# Side-chain replacements in a nanobody against a DUF416 protein

The starting design is a 114-residue nanobody (VHH) modelled against a DUF416 domain-containing protein from Oceanospirillaceae. All structures and binding outcomes here are computed, and none is measured.

Target sequence: MTTPARRSATAFLIARVNQPHIDLAADSGYSDMSHLNKLLQKTSAYLRGELKSEANLLRFHEAFCEWREQLPDADNLNEVIIQLISSAAYSAVESLFDPECDDTDLLINAVNEIYADMKDAGSDTADFEEYFTSLLDACAEVVNENAARPLPAAYFDLLKQADASLFGLSQ

Starting nanobody: QVQLVESGGGLVQAGGSLRLSCAASGSILSLLAIGWYRQAPGKQRELVAAIASDGTTDYADSVKGRFTLSRDNAKNTVYLQMNSLKPEDTAVYYCNVVGWGGYWGQGTQVTVSS

The two are predicted to dock like this:
């Protein structure tokens, strides 16, 4: 990933396609998910060009960061997934404004570590891994090396067509 | 939003049988390791049986020989056949992806009378 837009697109994809896990965490009482959901909403609007104010996005990002610092330690795999989503949501914004922020490989590695944990528990992750790779490849194709904000409509179509989380839950 | 739904519980006499169902809505259940857990009043939730994606099963010692897990991938459902039920099997039974503790459905109540 060579540009802020591409790094942001990859991080946001990882956060957004895992929405069903946020819904589960909200139902379980792990934490109040409102700051995470709001940041994802505003980041999407910003990447589309619908939210024009950088200062507005960064205000939501700051509130999100304060919430994230208080996020409980993960005690199970769904809570580990929430930690991943929170890191991806953070990186989606940071990649746009910090030229030294390049968390793409760390985020991908974290997803693969969750697959390893799922395999240890007896799940077959081969199809999930293939799905993840296909989403990353599609993202790189539609958000090319020259892409900038606003991201192309094809990127948001990709997110809309993703009908499962990275870990097997339906949207 | 609920992804796994338990059903099939009820009141049964000791020595009787029940079949519990764990049905997935829109999930790829055939790829996931599914566990049945139970929680009696005042006790911690415990794993009683698990079925891996390849069909391999594992059972808690307290239920071995009496409970049988099976998977029907066409119906996207996992079944727990419970035979020779004892009063100590009385609990709310839950299904979940193995390792995904933190979300639990409503469960299904199993009550075994003496």
């Amino acid at each position: 990933m060579t540009t802020p837009a591409r790094r942001s697109a990859t991080a946001f994809l990882i956060a957004r396609v895992n929405q069903p896990h946020i819904d589960l965490a909200a139902d379980s009482g792990y934490s109040d998910m409102s700051h995470l959901n709001k940041l994802l909403q505003k980041t999407s609007a910003y990447l589309r060009g619908e939210l024009k104010s950088e200062a507005n996005l960064l205000r939501f990002h700051e509130a999100f960061c304060e919430w994230r610092e208080q996020l409980p330690d993960a005690d199970n795999l769904n809570e580990v997934i929430i930690q991943l989503i929170s890191s991806a949501a953070y990186s989606a914004v940071e990649s746009l404004f910090d030229p030294e922020c390049d968390d793409t490989d760390l985020l991908i590695n974290a997803v693969n570590e969750i697959y390893a944990d799922m395999k240890d528990a007896g799940s077959d992750t081969a199809d999930f891994e293939e799905y993840f790779t296909s989403l990353l490849d599609a993202c790189a194709e539609v958000v090319n090396e020259n892409a900038a904000r606003p991201l192309p409509a094809a990127y948001f179509d990709l997110l809309k067509q993703a009908d499962a989380s990275l870990f097997g839950l339906s949207q | 939003q609920v992804q796994l739904v338990e059903s099939g519980g009820g009141l049964v006499q000791a020595g009787g049988s029940l079949r519990l169902s764990c049905a997935a809505s829109g999930s790829i259940l055939s790829l996931l390791a599914i566990g049945w857990y139970r929680q009696a009043p005042g006790k911690q939730r415990e794993l009683v049986a698990a079925i891996a994606s390849d069909g391999t099963t594992d059972y808690a010692d307290s239920v071995k020989g009496r409970f049988t897990l099976s998977r029907d991938n066409a119906k996207n459902t996992v079944y727990l056949q419970m035979n020779s039920l004892k009063p100590e099997d009385t609990a709310v039974y839950y299904c979940n992806v193995v390792g995904w503790g933190g979300y639990w459905g409503q469960g299904t109540q199993v009550t075994v009378s003496s």

Numbering runs sequentially along each chain, without an antibody scheme. The nanobody's CDR1 loop lies against target Gly122 to Asp124, Asp127 and Phe128, and CDR2 meets the same Gly122 to Asp124 loop. CDR3 reaches target Asn76, Leu77, Ala121, Leu169 and the helical stretch from His21 to Ser28. Each mutant is built on and compared with the baseline, the best design so far.

## CDR1 and CDR3 along the target's helices and loops

Given Leu32Tyr, the nanobody is predicted to bind far worse. Leu32 rests against target Phe128, whereas the mutant cannot be placed reliably. The site may lack room for a larger ring with a polar hydroxyl.

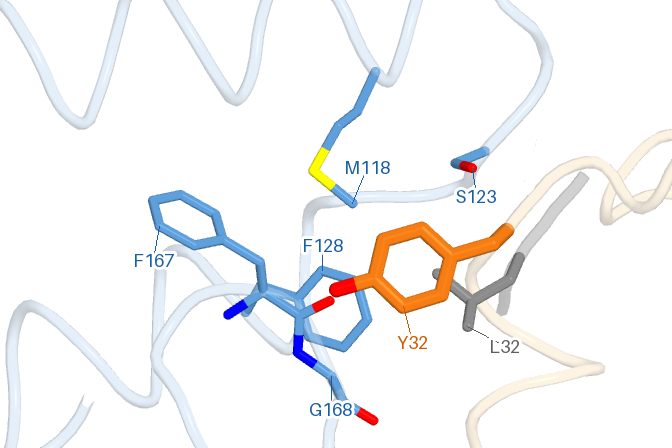
Leu32Tyr is overlaid on the earlier pose near target Met118, Phe128 and Phe167, with the old side chain gray, the new one orange and target residues blue. These views use one predicted model apiece and draw its polar contacts as dashes; the text follows the consensus of the predictions, so the two can differ.

Ala33Pro is a large loss for predicted binding. Ala33 touches target Gly122 and hydrogen-bonds through its backbone to target Ser123. Proline constrains the backbone and lacks an amide hydrogen, which may explain why no dependable pose emerges.

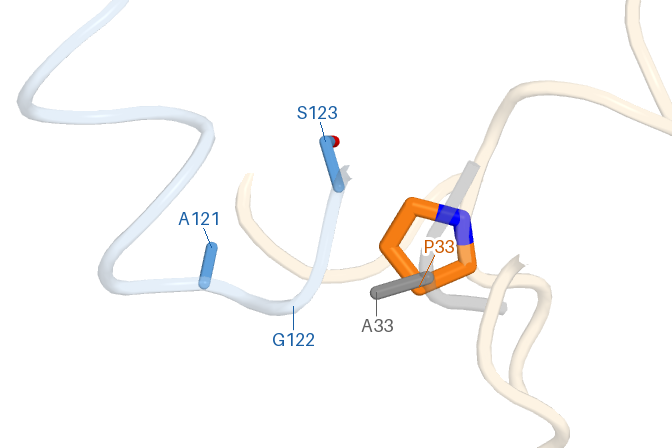
Ala33Pro is shown beside target Ala121, Gly122 and Ser123.

After Leu32Tyr + Gly101Leu, modelled binding moves sharply downward. In the baseline, Leu32 meets target Phe128 and the Gly101 backbone bonds to target Asn76, but the mutant's placement is uncertain. Leu32Tyr is already damaging alone, so this says little about Gly101Leu.

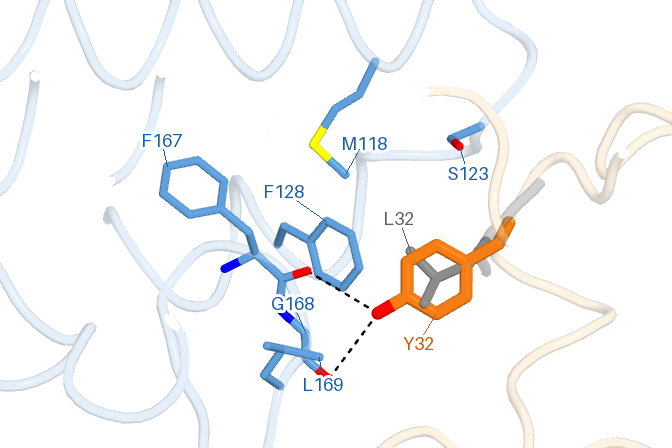
Leu32Tyr is shown among target Met118, Phe128, Phe167 and Leu169.

Trp100Met is expected to bind about as well as the baseline, so it is not kept. Tryptophan contacts target His21, Leu77 and Leu169, while methionine contacts Leu77 and Asn78 and forms a backbone hydrogen bond with the latter. That bond may offset the smaller side chain and the loss of binder Gly102's bond to target Ser28.

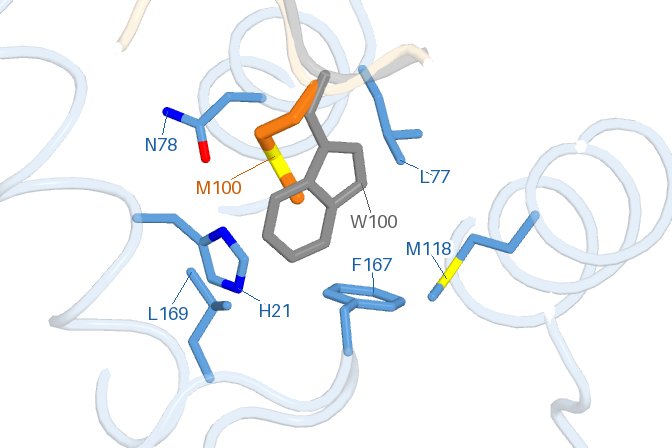
Trp100Met is shown with target His21, Leu77, Asn78 and Leu169.

With Ser27Pro + Tyr103Arg, predicted binding gets much worse. Ser27 only grazes target Gly168 to Ser170, and Tyr103 lies against target Leu24 and Asp27. The mutant has no reliable pose, and either a stiffened CDR1 or the lost aromatic contact could be responsible.

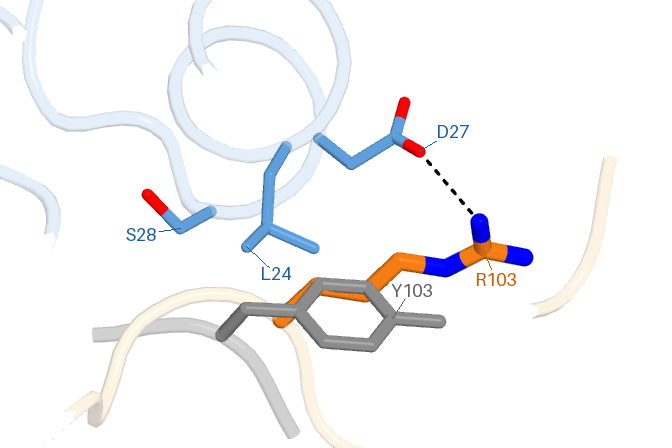
Tyr103Arg is shown near target Leu24, Asp27 and Ser28.

If the nanobody receives Ala33Lys, it is expected to bind far worse. Alanine sits close against target Gly122 and Ser123, and lysine yields no convincing complex. Together with the proline result, this suggests a tight site that needs a small residue with an ordinary backbone.

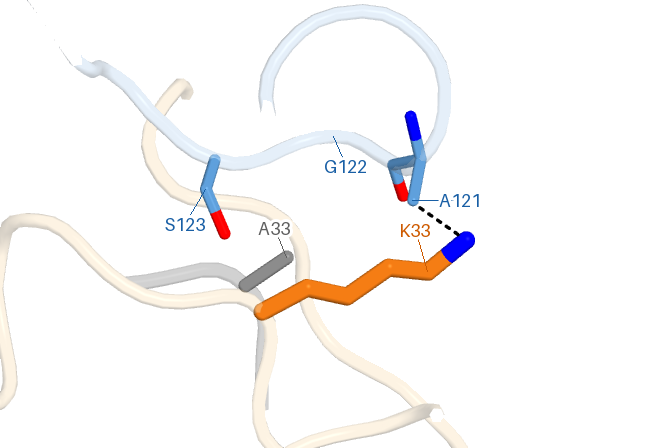
Ala33Lys is shown with target Ala121, Gly122 and Ser123.

Ala33Leu + Trp100Tyr is a loss for computed binding. The replacements alter the residues facing target Gly122 and Ser123 and target His21, Leu77 and Leu169, and the new pose is too uncertain to read. Crowding at binder position 33 would fit the earlier mutants, although the tyrosine may contribute.

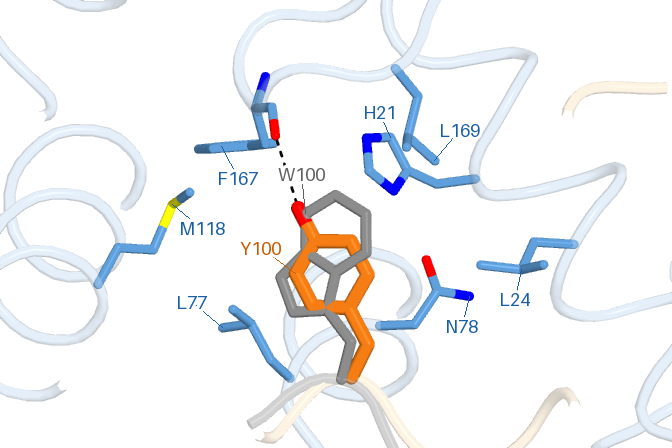
Trp100Tyr is shown among target His21, Leu77, Phe167 and Leu169.

Modelled binding after Ser27Gln + Val98Met moves neither clearly up nor down. Gln27 lies against target Leu169, which serine only brushes, while Met98 loses most of valine's contact with target Ala121. The effects may cancel or may both be small, and neither replacement is kept.

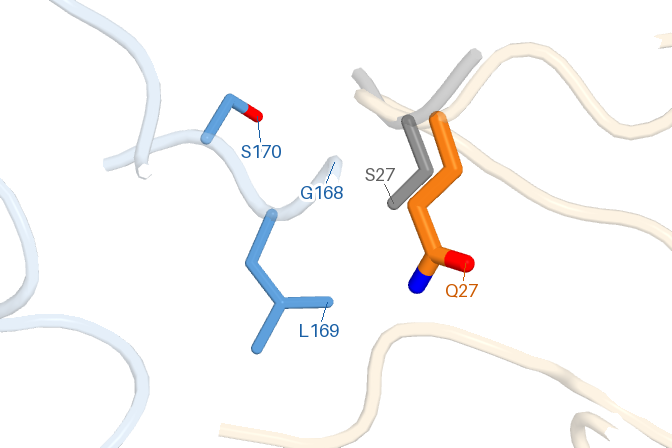
Ser27Gln is shown beside target Gly168, Leu169 and Ser170.

Ile28Leu + Leu31Phe is predicted to roughly match the baseline and is not retained. Leu28 firms up a marginal contact with target Gly168. Phe31 keeps leucine's backbone bond to target Asp124 and its contacts with Asp127 and Phe128, but no longer rests on Asp124. Binder Gly102 also loses its bond to target Ser28. These hydrophobic exchanges appear to redistribute contact without net benefit.

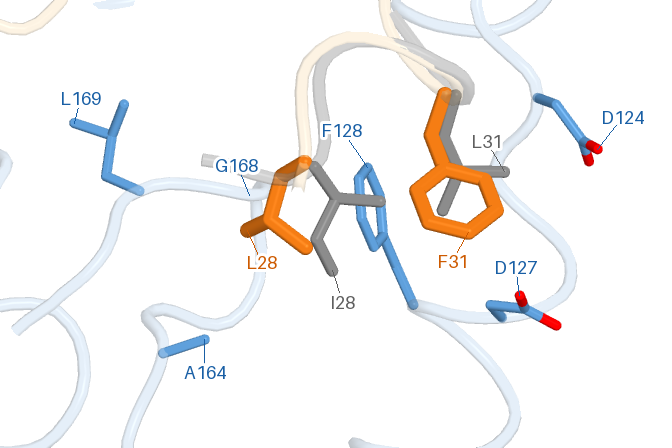
Ile28Leu + Leu31Phe is shown with target Asp124, Asp127, Phe128 and Gly168.

For Ile28Val + Gly101Arg, computed binding gets far worse, and the starting design remains the baseline. Ile28 only skims target Phe128 and Gly168, while Gly101 bonds to target Asn76. The mutant cannot be positioned with confidence. A bulky side chain may not fit where glycine sits, but neither replacement at position 101 is tested alone.

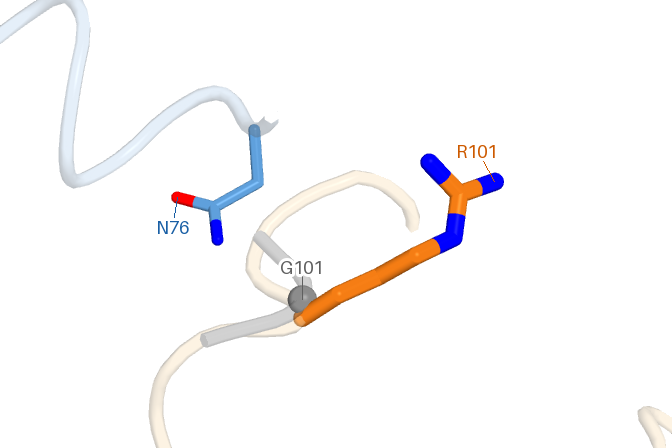
Gly101Arg is shown next to target Asn76.

## CDR1 and CDR2 around target Asp124

Given Leu31Lys + Gly99Asn, the nanobody is predicted to bind better, and this mutant becomes the baseline. Leu31 presents a nonpolar side chain to target Asp124 and Asp127, whereas Lys31 forms salt bridges with both and keeps the backbone bond to Asp124. Asn99 preserves glycine's backbone bond to target Leu77, and neighbouring Trp100 gains one to target Asn78. Charge complementarity is a plausible explanation, though the two replacements are not separated.

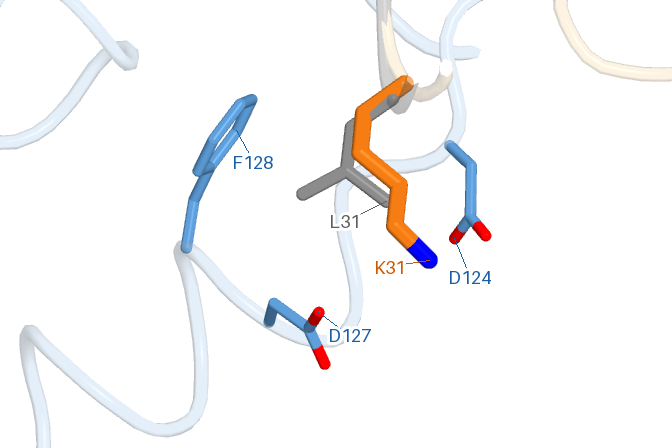
Leu31Lys is shown with target Asp124, Asp127 and Phe128.

Ser53His is essentially neutral for predicted binding and is not kept. Histidine retains the backbone bond to target Gly122 and the contact with Ser123. It gives up serine's side-chain bond to Gly122 and adds contact with target Asp124, apparently an even trade.

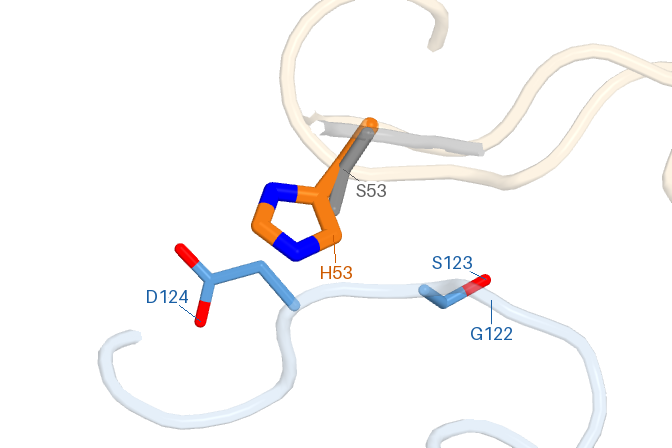
Ser53His is shown beside target Gly122, Ser123 and Asp124.

After Ile28Phe + Ser53Ala, modelled binding moves upward, and both replacements enter the baseline. Ile28 at this stage touches target Gly168 and Leu169, while Phe28 touches Gly168 and Phe128, bringing two aromatic rings together. Ala53, like histidine, keeps the backbone bond to target Gly122 and gains contact with Asp124. The serine hydroxyl therefore seems dispensable, but the gain cannot be assigned to either replacement alone.

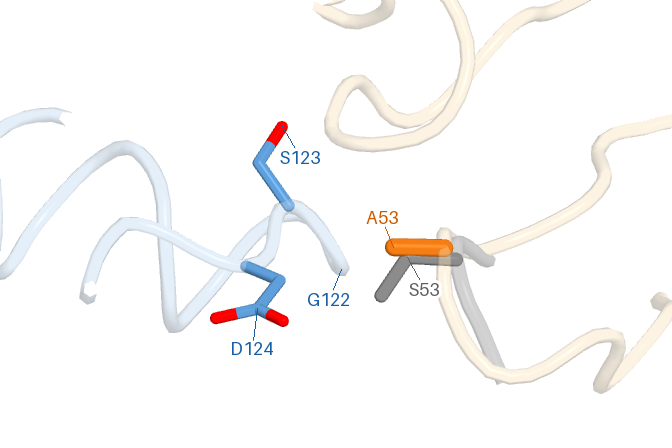
Ser53Ala is shown against target Gly122, Ser123 and Asp124.

## CDR1 from the target's C-terminal loop to Phe128

Ser27Tyr is predicted to bind far better than the baseline and is carried forward. Serine makes only glancing contact with target Ser170, whereas tyrosine lies against target Leu169. New backbone hydrogen bonds flank it, from binder Gly26 to target Ser170 and from binder Phe28 to target Gly168. The ring probably helps hold the two backbones side by side, outweighing the loss of Lys31's salt bridge to target Asp124.

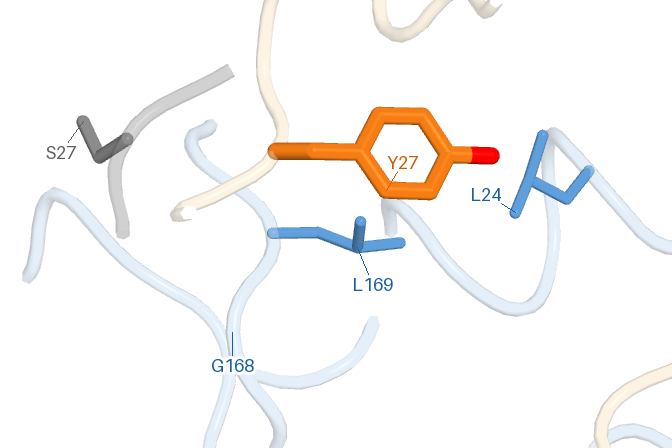
Ser27Tyr is shown near target Leu24, Gly168 and Leu169, with the old binder overlaid on the new pose.

With Lys31Leu + Asn99Tyr, expected binding gets worse, so the baseline stands. Both positions keep their backbone bonds, and Tyr99 adds contact with target Leu77 and Ala121. Leu31 touches target Asp124 and Phe128 but cannot form the salt bridge to Asp127. The decline fits a preference for positive charge here, although a cost from the tyrosine cannot be excluded.

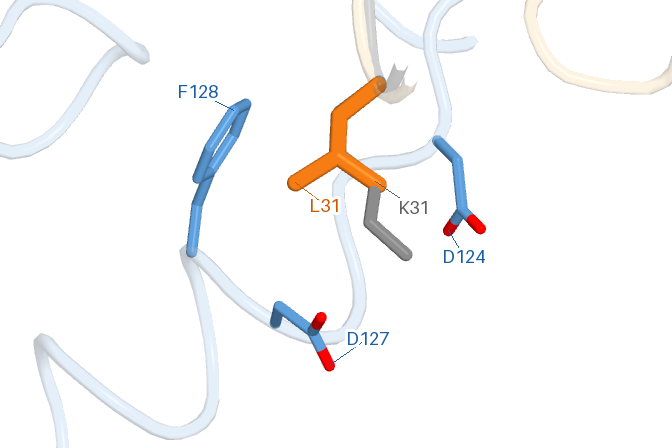
Lys31Leu is shown with target Asp124, Asp127 and Phe128.

If the nanobody receives Lys31Leu + Leu32Asn, it is predicted to bind far worse, and neither replacement is kept. The pair removes the charge facing target Asp127 and puts a polar amide where leucine meets target Phe128. No trustworthy pose results, possibly because both interactions are weakened at once.

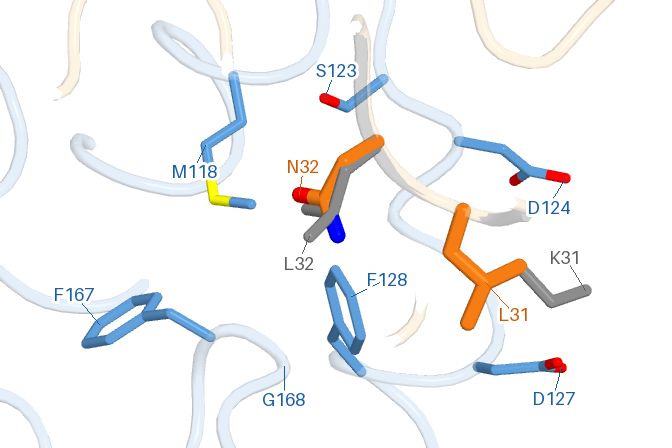
Lys31Leu + Leu32Asn is shown among target Met118, Asp124, Asp127, Phe128 and Phe167.

## The whole interface

The best design carries Ser27Tyr + Ile28Phe + Leu31Lys + Ser53Ala + Gly99Asn. Its interface is modelled with confidence, and it is predicted to bind far better than the starting design.

Final nanobody: QVQLVESGGGLVQAGGSLRLSCAASGYFLSKLAIGWYRQAPGKQRELVAAIAADGTTDYADSVKGRFTLSRDNAKNTVYLQMNSLKPEDTAVYYCNVVNWGGYWGQGTQVTVSS

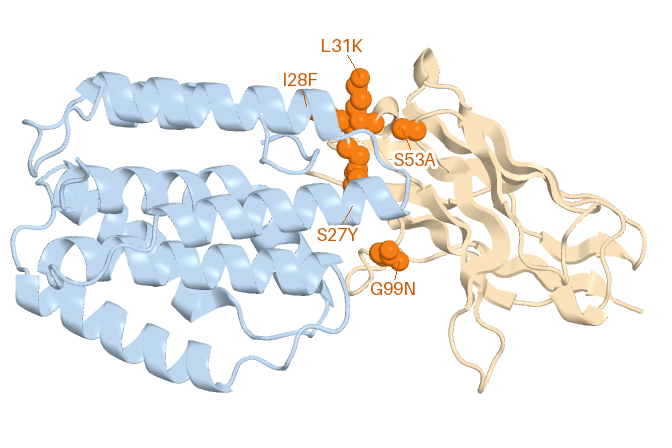
The final complex is shown with the target pale blue, the binder pale orange and the side chains that differ from the start as orange spheres.

The predictions favor a binder that pairs its backbone with the target at Gly122 and Asp124, Leu77 and Asn78, and Gly168 and Ser170, with suitable side chains alongside. The clearest preference is for tyrosine at binder position 27, against target Leu169. An aromatic residue at 28 near target Phe128 and a positive one at 31 near target Asp127 also appear favorable, though their gains come jointly with Ala53 and Asn99, respectively.

The predictions also favor keeping binder Leu32 against target Phe128 and the small Ala33 against target Gly122. Binder position 100 accepts a large hydrophobic side chain, tryptophan or methionine, against target Leu77, while position 53 tolerates serine, histidine or alanine.

The replacements most clearly disfavored are tyrosine at binder position 32 and proline or lysine at 33. Evidence from paired replacements also advises caution with proline at 27, asparagine at 32, leucine at 33, bulky residues at 101 and arginine at 103.